Side-chain replacements in a nanobody against pyridoxal 5'-phosphate synthase

The target is pyridoxal 5'-phosphate synthase from Galerucinae: MLLGNKTFSSFIGYFSIKRLLTMEESSGLSFINLKDSISPFELVAEWFQEAAKFGITSHFFNLATCKKSGEVSNRSLLLHDFVNNSFRFITSEKSLKGHDMDENPNVAACFLLKYLNDEKSPVIRQIRCQGSVIKLPYEETAKYYEKDPLFSQIRSHICKQGEKVDWNELKVKHDELLKQVKSGLKLKMPEYQVGYEIHPRCFDFYHSIGSEIADRIIFEKSSDGSWSFHRVAT

The starting nanobody, numbered sequentially along its chain, is: QVQLQESGGGLVQPGGSLRLSCAASGSDLSISPVGWYRQAPGKQREPVAISLFSTFTSYAEPVKGRFTISRDNAQNKVYLQMNSLKPEDTAVYYCWLSDFYFGGESWGQGTQVTVSS

Predicted complex (target, then binder):
């Protein structure tokens, strides 16, 4: 249950009853407040910072990839870093998404941020972008890989992503590798684990609070490298 | 398990400076969300400064321009430089860390900062 306005703190019982008896839906318009000349990357950072204050600190995002033929697929991935105005992640180059990005570097990403604010109202935000990917050097990628949890590192060695597998055979491979790691083996990042960096050319920011109609702002990169924005209907 | 140890608190006159330090073990700080929170007597714990990803920082409005968060990844430490201190900054300051993969929160034991003449 969402808490309503703070009007009768000394009458908590009355406020609670009034809130329940008036379960009528409200309406309104949400608002993204922007400074003139703000870059979209400053807004990305602001929204990640706000989410972190409310406990949203691990970001799985949806990545859409496309073959040259036009066949699209998507999946959720962990965001490893936001740095140099770019989003970084690690995946297998031999996966479907790896093959797609090899033939068509154009991608779309969607970050969903959902939490309750200080007033206990639900906040729903999306950071959507389109851009292209480039590969990171092995050594730079390895620094992220080394920080991944053990099970993710083991997965990179024993799983051929997307291929048919017998669960019991996989369990044997897993248990054998885990035993070696516990005996001192240090896992090295496989060559087919590749870091990618998304370089956005446009953004689509979506923001709503409670029962309000979302506000939505598009940023587009101009030919001179600057960013312009405009508000659009949701 | 992640362990966080703060130091550098104390008594300081208004207008003075302090530097808080937080040493982390059991986690690498380089890309993990880290920060400083504070709790004044009778108030809720509130964010002061948060560093996200490898380079991004944010500050609560009352401390902007006066406080600076920084990381020393080689020593696995995070700092809070507090300048132009005011009596309103009196609080217990807590180091905060979250895991970039699993989320969650880890807290230090806190260090007292008292700004009084």
């Amino acid at each position: 249950m969402l808490l309503g306005n703070k009007t009768f703190s000394s009458f908590i019982g009355y406020f609670s009853i009034k809130r329940l008896l008036t379960m009528e839906e409200s309406s309104g318009l949400s608002f993204i407040n922007l400074k003139d000349s703000i870059s979209p990357f400053e807004l990305v950072a602001e929204w990640f910072q706000e989410a972190a204050k409310f406990g949203i600190t691990s970001h799985f995002f949806n990545l859409a990839t496309c073959k040259k033929s036009g066949e699209v697929s998507n999946r959720s991935l962990l965001l490893h870093d936001f740095v140099n105005n770019s989003f970084r992640f690690i995946t297998s180059e031999k996966s479907l998404k790896g093959h797609d990005m090899d033939e068509n570097p154009n991608v779309a990403a969607c970050f969903l941020l959902k939490y309750l604010n200080d007033e206990k109202s639900p906040v729903i935000r999306q950071i959507r972008c389109q851009g292209s990917v480039i590969k990171l050097p092995y050594e730079e990628t390895a620094k992220y890989y080394e920080k991944d949890p053990l099970f993710s590192q083991i997965r990179s060695h024993i799983c051929k992503q997307g291929e048919k597998v017998d669960w019991n055979e996989l369990k044997v491979k897993h248990d054998e590798l885990l035993k070696q790691v516990k005996s001192g083996l240090k896992l090295k990042m496989p060559e087919y684990q590749v870091g990618y960096e998304i370089h956005p050319r446009c953004f689509d920011f979506y923001h709503s609070i409670g029962s309000e109609i979302a506000d939505r702002i598009i940023f587009e990169k101009s030919s001179d490298g600057s960013w312009s924005f405009h508000r659009v209907a949701t | 398990q992640v362990q966080l140890q703060e130091s550098g608190g104390g008594l300081v006159q208004p207008g003075g400076s302090l530097r808080l330090s937080c040493a982390a073990s059991g986690s690498d700080l380089s890309i993990s969300p880290v920060g400083w929170y504070r709790q004044a007597p009778g108030k809720q714990r509130e964010p002061v400064a948060i560093s996200l990803f490898s380079t991004f920082t944010s500050y609560a409005e009352p401390v902007k321009g006066r406080f600076t968060i920084s990381r020393d990844n080689a020593q696995n430490k995070v700092y809070l430089q507090m300048n132009s201190l005011k009596p309103e900054d009196t609080a217990v300051y807590y180091c905060w860390l979250s895991d970039f993969y699993f989320g969650g929160e880890s807290w230090g034991q806190g260090t007292q900062v008292t700004v009084s003449s």

All structures and binding effects described here come from computation rather than measurement.

1. The first variant puts leucine in place of both Phe56 in the binder's CDR2, which touches target Ala45, and Phe100 in CDR3, which lies against target Leu78 and Lys147. Its predicted binding outperforms the starting design, and it becomes the current lead. Leu56 reaches target Phe48 and Gln49 as well as Ala45, while Leu100 gives up Lys147 but keeps Leu78 and a backbone hydrogen bond to target Ser58. A better fit of Leu56 against the target helix may contribute, though neither replacement is tested alone.

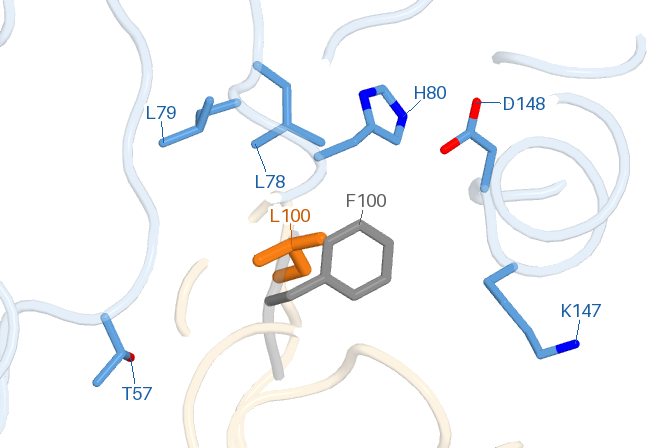
Leucine (orange) in place of binder Phe100 (gray), with target residues including Leu78 and Lys147 in blue. Throughout, dashed lines are the polar contacts of just the one model drawn; the text follows the consensus of the predictions, so the two can differ.

2. Glycine goes in place of Phe53 and valine in place of Thr57, both in CDR2. The ring sits among target Phe48, His59, Leu79, Asp81 and Phe82, and the threonine backbone hydrogen-bonds to target Gln49. The pair is expected to weaken binding greatly and is not kept. Valine preserves the backbone bond, but glycine only grazes Asp81, and binder Tyr101 loses its bond to target Ser58. Emptying a largely hydrophobic pocket is the likely cost.

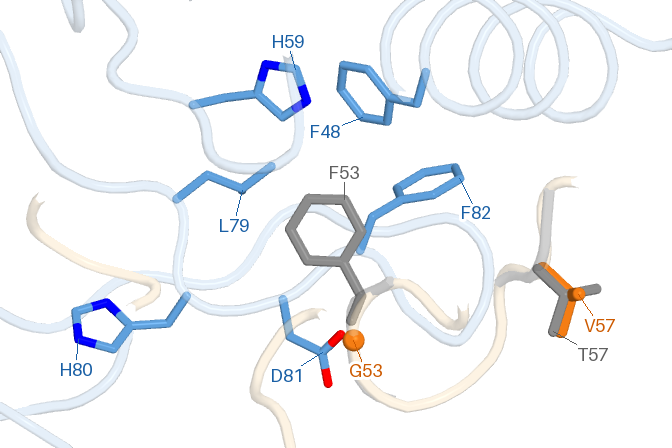
Glycine and valine in place of binder Phe53 and Thr57, with target Phe48, Asp81 and Phe82.

3. This variant has alanine in place of Leu52 in CDR2 and valine in place of Tyr101 in CDR3. The leucine touches target Ala52 and Thr57, and the tyrosine spans target Phe60, Leu78, Asp148 and Pro149. The prediction is a large loss of binding, so the current lead stands. The alanine finds no lasting partner, and the valine keeps its backbone bond, Phe60 and Pro149 but misses Leu78 and Asp148. Both smaller side chains probably bury less nonpolar surface.

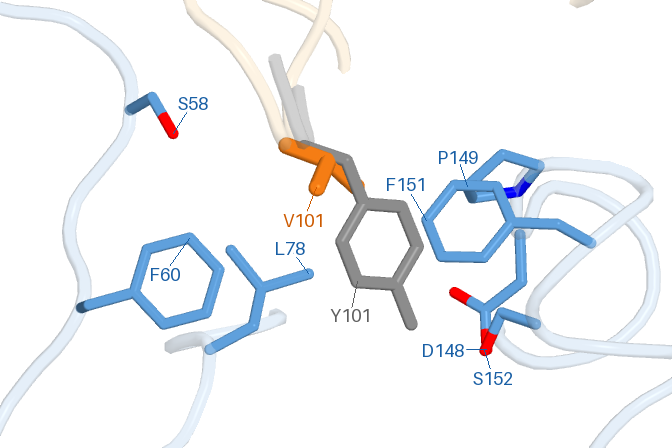
Valine in place of binder Tyr101, near target Phe60, Leu78 and Pro149.

4. The binder takes threonine in place of Leu52, beside target Ala52 and Thr57, and aspartate in place of Phe102, a CDR3 residue resting on target Phe151. Incorporating them is predicted to leave affinity about the same, and neither is kept. The threonine still meets target Thr57, while the aspartate merely brushes target Ser58. The contacts given up appear to be secondary.

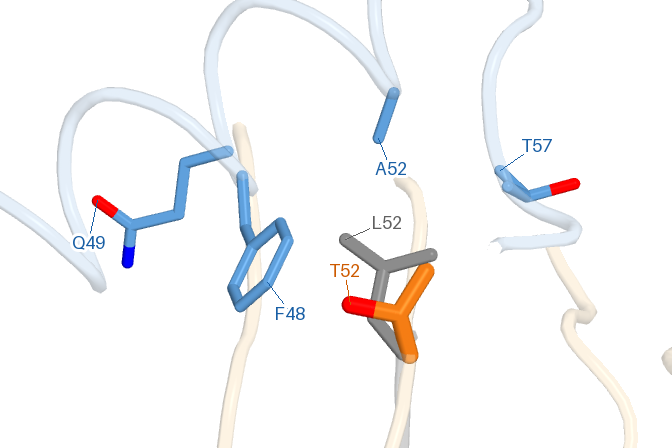
Threonine in place of binder Leu52, near target Ala52 and Thr57.

5. Next come valine in place of binder Phe53, in the pocket by target Phe48 and Phe82, and lysine in place of binder Tyr101, over target Phe60 and Leu78. This variant is modelled to bind far worse and is set aside. It has no reliable placement on the target, so its contacts cannot be read. Removing both rings, and bringing a charge to a nonpolar patch, plausibly leaves it poorly anchored.

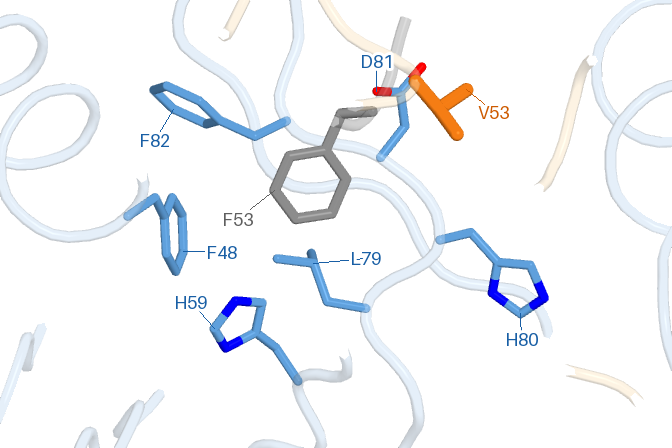
Valine in place of binder Phe53, laid onto the current lead's pose among target Phe48, His59 and Phe82.

6. Phenylalanine goes in place of both binder Leu52, which touches target Ala52 and Thr57, and binder Leu100, which touches target Leu78. Computed binding parallels that of the current lead, which stays. Phe52 meets target Phe48, Gln49 and Ala52, and Phe100 adds target His80, but binder Ile50 loses target Ala52. The larger rings seem to redistribute contact without net benefit.

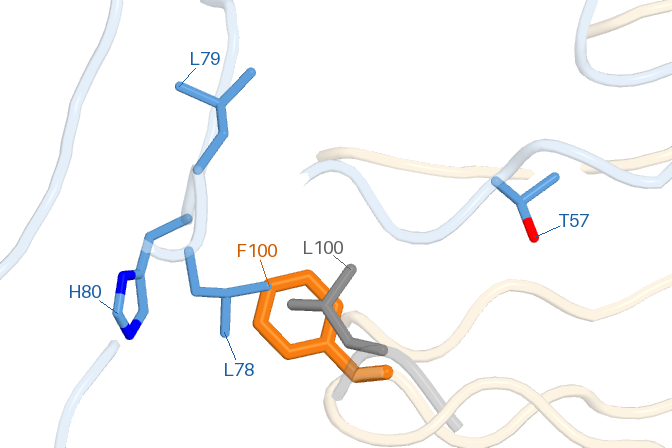
Phenylalanine in place of binder Leu100, near target Leu78 and His80.

7. The binder receives tyrosine in place of Phe53, in the pocket lined by target Phe48 and His59, and lysine in place of Leu56, which covers target Ala45, Phe48 and Gln49. These replacements are expected to weaken binding and are dropped. Tyrosine keeps the pocket contacts, adds target His80 and hydrogen-bonds to His59. Lysine makes a backbone bond to Gln49 but loses the helix packing, and binder Thr57 and Ser58 lose their bonds to Gln49. The damage probably lies along this helix, although a cost of burying the tyrosine hydroxyl cannot be excluded.

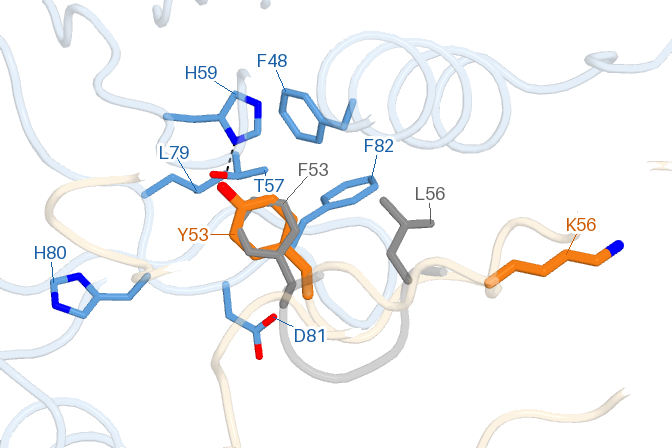
Tyrosine and lysine in place of binder Phe53 and Leu56, with target Phe48, His59 and His80.

8. In CDR2, threonine goes in place of Ser58, which hydrogen-bonds to the backbone of target Gln49, and histidine in place of Tyr59, which skims target Lys53. The binding forecast is essentially no change, and neither is carried forward. The threonine touches Gln49 without that bond, and the histidine stays marginal to Lys53. Neither the serine's bond nor the tyrosine ring appears essential.

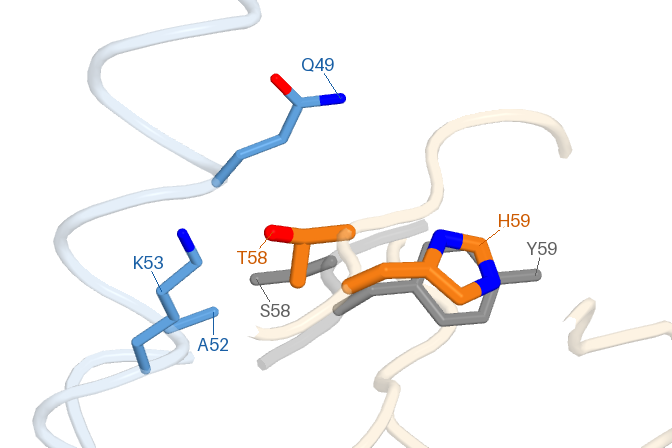
Threonine and histidine in place of binder Ser58 and Tyr59, near target Gln49, Ala52 and Lys53.

9. This variant has valine in place of binder Thr57, whose backbone bonds to target Gln49, and serine in place of Glu105, a CDR3 residue without a stable target partner. Incorporating them is predicted to boost affinity, and the variant becomes the current lead. Valine keeps the bond, and serine also stays off the target. Elsewhere, binder Ser98, Leu100 and Phe102 gain contact with target Thr57, His80 and Pro149, respectively, while some CDR2 contacts lapse. The replaced residues' own contacts do not explain the gain, which may reflect a shift in CDR3 or the removal of a negative charge.

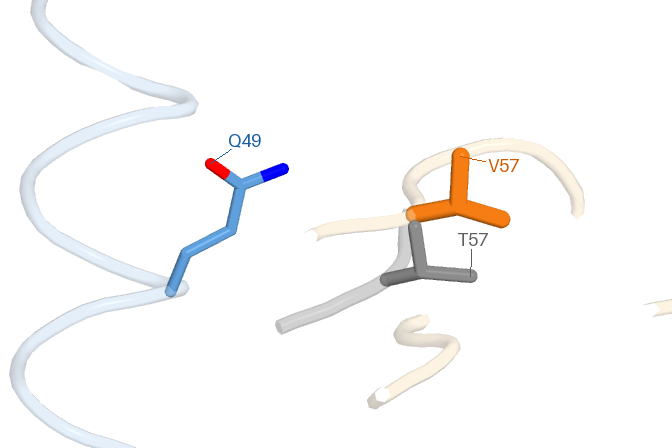
Valine in place of binder Thr57, beside target Gln49.

10. Isoleucine goes in place of Asp28 in CDR1, which touches target Lys147 and bonds to it through the backbone, and glycine in place of binder Phe53, which contacts target Phe48, Leu79, Asp81 and Phe82. The variant is modelled to bind much worse and is discarded. No dependable complex emerges. The vacant pocket is the probable cause, as in variant 2, though the CDR1 replacement may add to it.

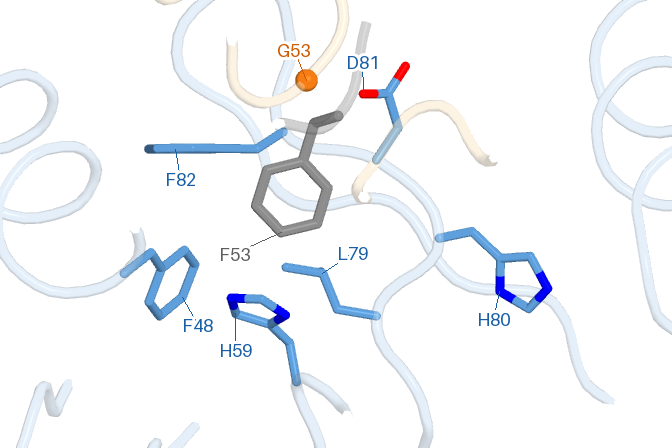
Glycine in place of binder Phe53, with target Phe48, Leu79 and Phe82.

11. Alanine in place of Pro33, a CDR1 residue against target Thr57, accompanies glycine in place of binder Phe53, the ring between target Phe48 and Phe82. Predicted binding falls far below that of the current lead, which is retained. The binder's placement is again uncertain. Gly53 has now fared badly with three different companions, which points to the missing ring as the common cause.

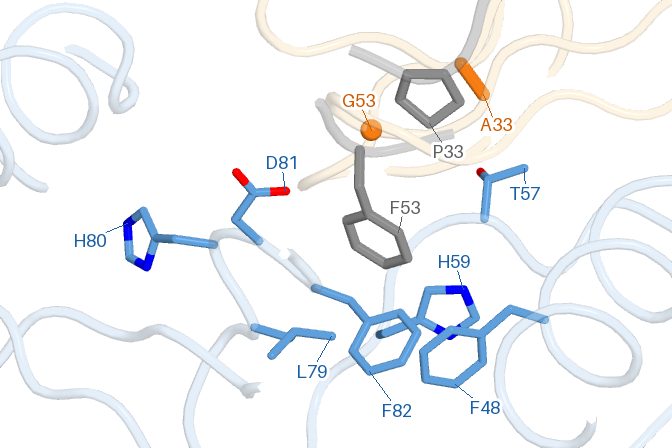
Alanine and glycine in place of binder Pro33 and Phe53, with target Phe48, Thr57 and Phe82.

12. The binder takes tyrosine in place of Ser58, which touches target Gln49, and leucine in place of Trp96, a CDR3 residue against target Thr57. The pair is expected to improve binding, and both enter the current lead. Tyr58 reaches target Lys53 as well as Gln49. Leu96 makes no persistent contact, but binder Leu52 picks up target Thr57. A broad ring lying along the long glutamine and lysine side chains may explain the gain, though the two effects are not separated.

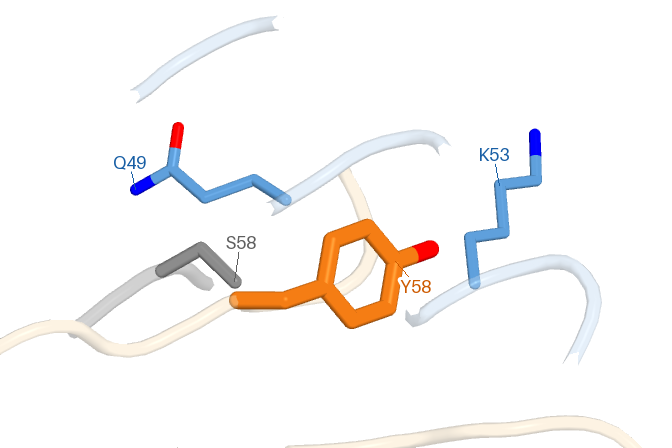
Tyrosine in place of binder Ser58, beside target Gln49 and Lys53.

13. Proline goes in place of binder Val57, backbone-bonded to target Gln49, and serine in place of binder Leu100, which touches target Leu78 and bonds to target Ser58. The prediction is a loss of binding, and neither is kept. Both backbone bonds survive, but the serine does not reach Leu78. A small polar group probably leaves that nonpolar surface uncovered, and proline may also strain CDR2.

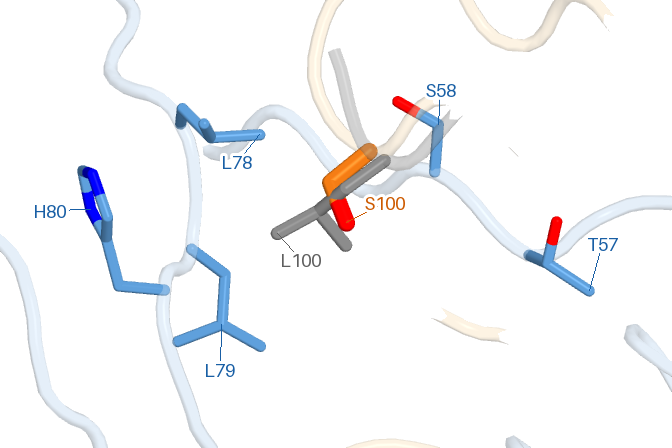
Serine in place of binder Leu100, near target Ser58 and Leu78.

14. This variant has serine in place of binder Tyr58, which lies along target Gln49 and Lys53, and phenylalanine in place of binder Leu100, on target Leu78. Incorporating them is predicted to reduce affinity sharply, so the current lead stands. The serine keeps only Gln49, while the phenylalanine adds target His80. Since Phe100 is tolerated in variant 6, losing the tyrosine is the likelier cause, perhaps more so with binder Trp96 now absent.

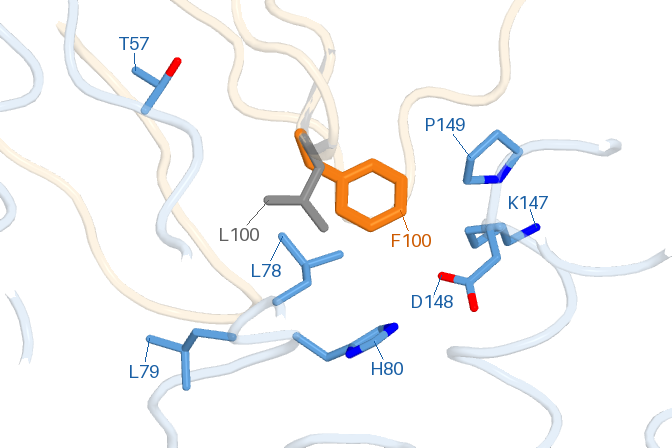
Phenylalanine in place of binder Leu100, near target Leu78, His80 and Lys147.

15. Histidine goes in place of binder Leu52, which touches target Ala52 and Thr57, and tyrosine in place of binder Leu56, which covers target Ala45, Phe48 and Gln49. The variant is computed to bind far worse and is not adopted. Histidine hydrogen-bonds to the backbone of target Thr57 but loses Ala52, and tyrosine trades Phe48 and Gln49 for target Phe82. Because position 52 tolerates threonine and phenylalanine, a poor fit of Tyr56 on the helix seems likely, though burying histidine may also be costly.

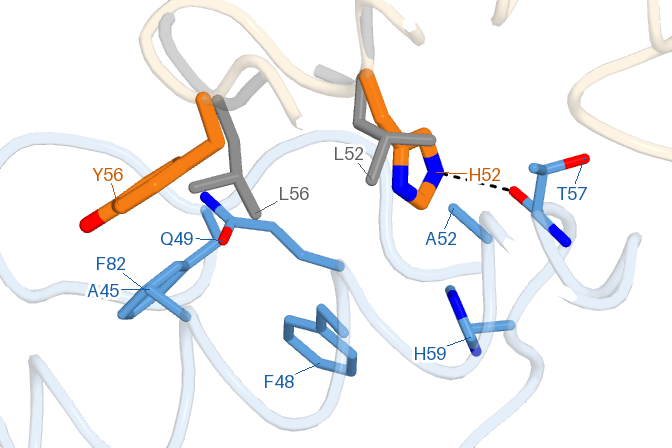
Histidine and tyrosine in place of binder Leu52 and Leu56, with target Ala45, Phe48, Thr57 and Phe82.

The best design overall is variant 12, predicted to bind far better than the starting nanobody. It carries Leu56, Val57, Tyr58, Leu96, Leu100 and Ser105: QVQLQESGGGLVQPGGSLRLSCAASGSDLSISPVGWYRQAPGKQREPVAISLFSTLVYYAEPVKGRFTISRDNAQNKVYLQMNSLKPEDTAVYYCLLSDLYFGGSSWGQGTQVTVSS

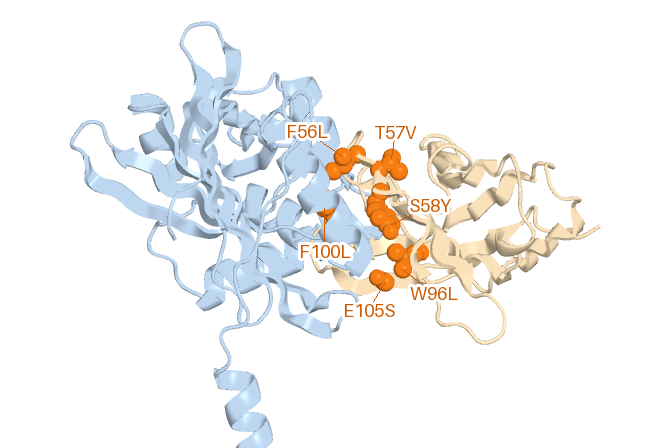
The final complex, with the target pale blue, the binder pale orange and side chains that differ from the start as orange spheres.

Against this target, the predictions favor a binder anchored by Phe53 in the pocket of target Phe48, His59, Leu79, Asp81 and Phe82, with binder Ser54 hydrogen-bonded to Asp81. Along the target helix from Ala45 to Lys53, they favor leucine at binder position 56 and tyrosine at 58, while valine at 57 bonds through its backbone. In CDR3, they favor a hydrophobic residue such as leucine at 100 and the tyrosine ring at 101, which together cover target Phe60, Leu78 and Pro149 and make backbone bonds to target Ser58. Binder positions 52, 59 and 102 appear more tolerant, and the large side chain at 96 and the charge at 105 seem dispensable.

The predictions disfavor small residues at binder position 53 most consistently, and also valine or lysine at 101, lysine or tyrosine at 56, serine at 100 and a return to serine at 58. Alanine or histidine at 52 and proline at 57 remain suspect too. Because every replacement comes paired with another, each of these preferences is an inference.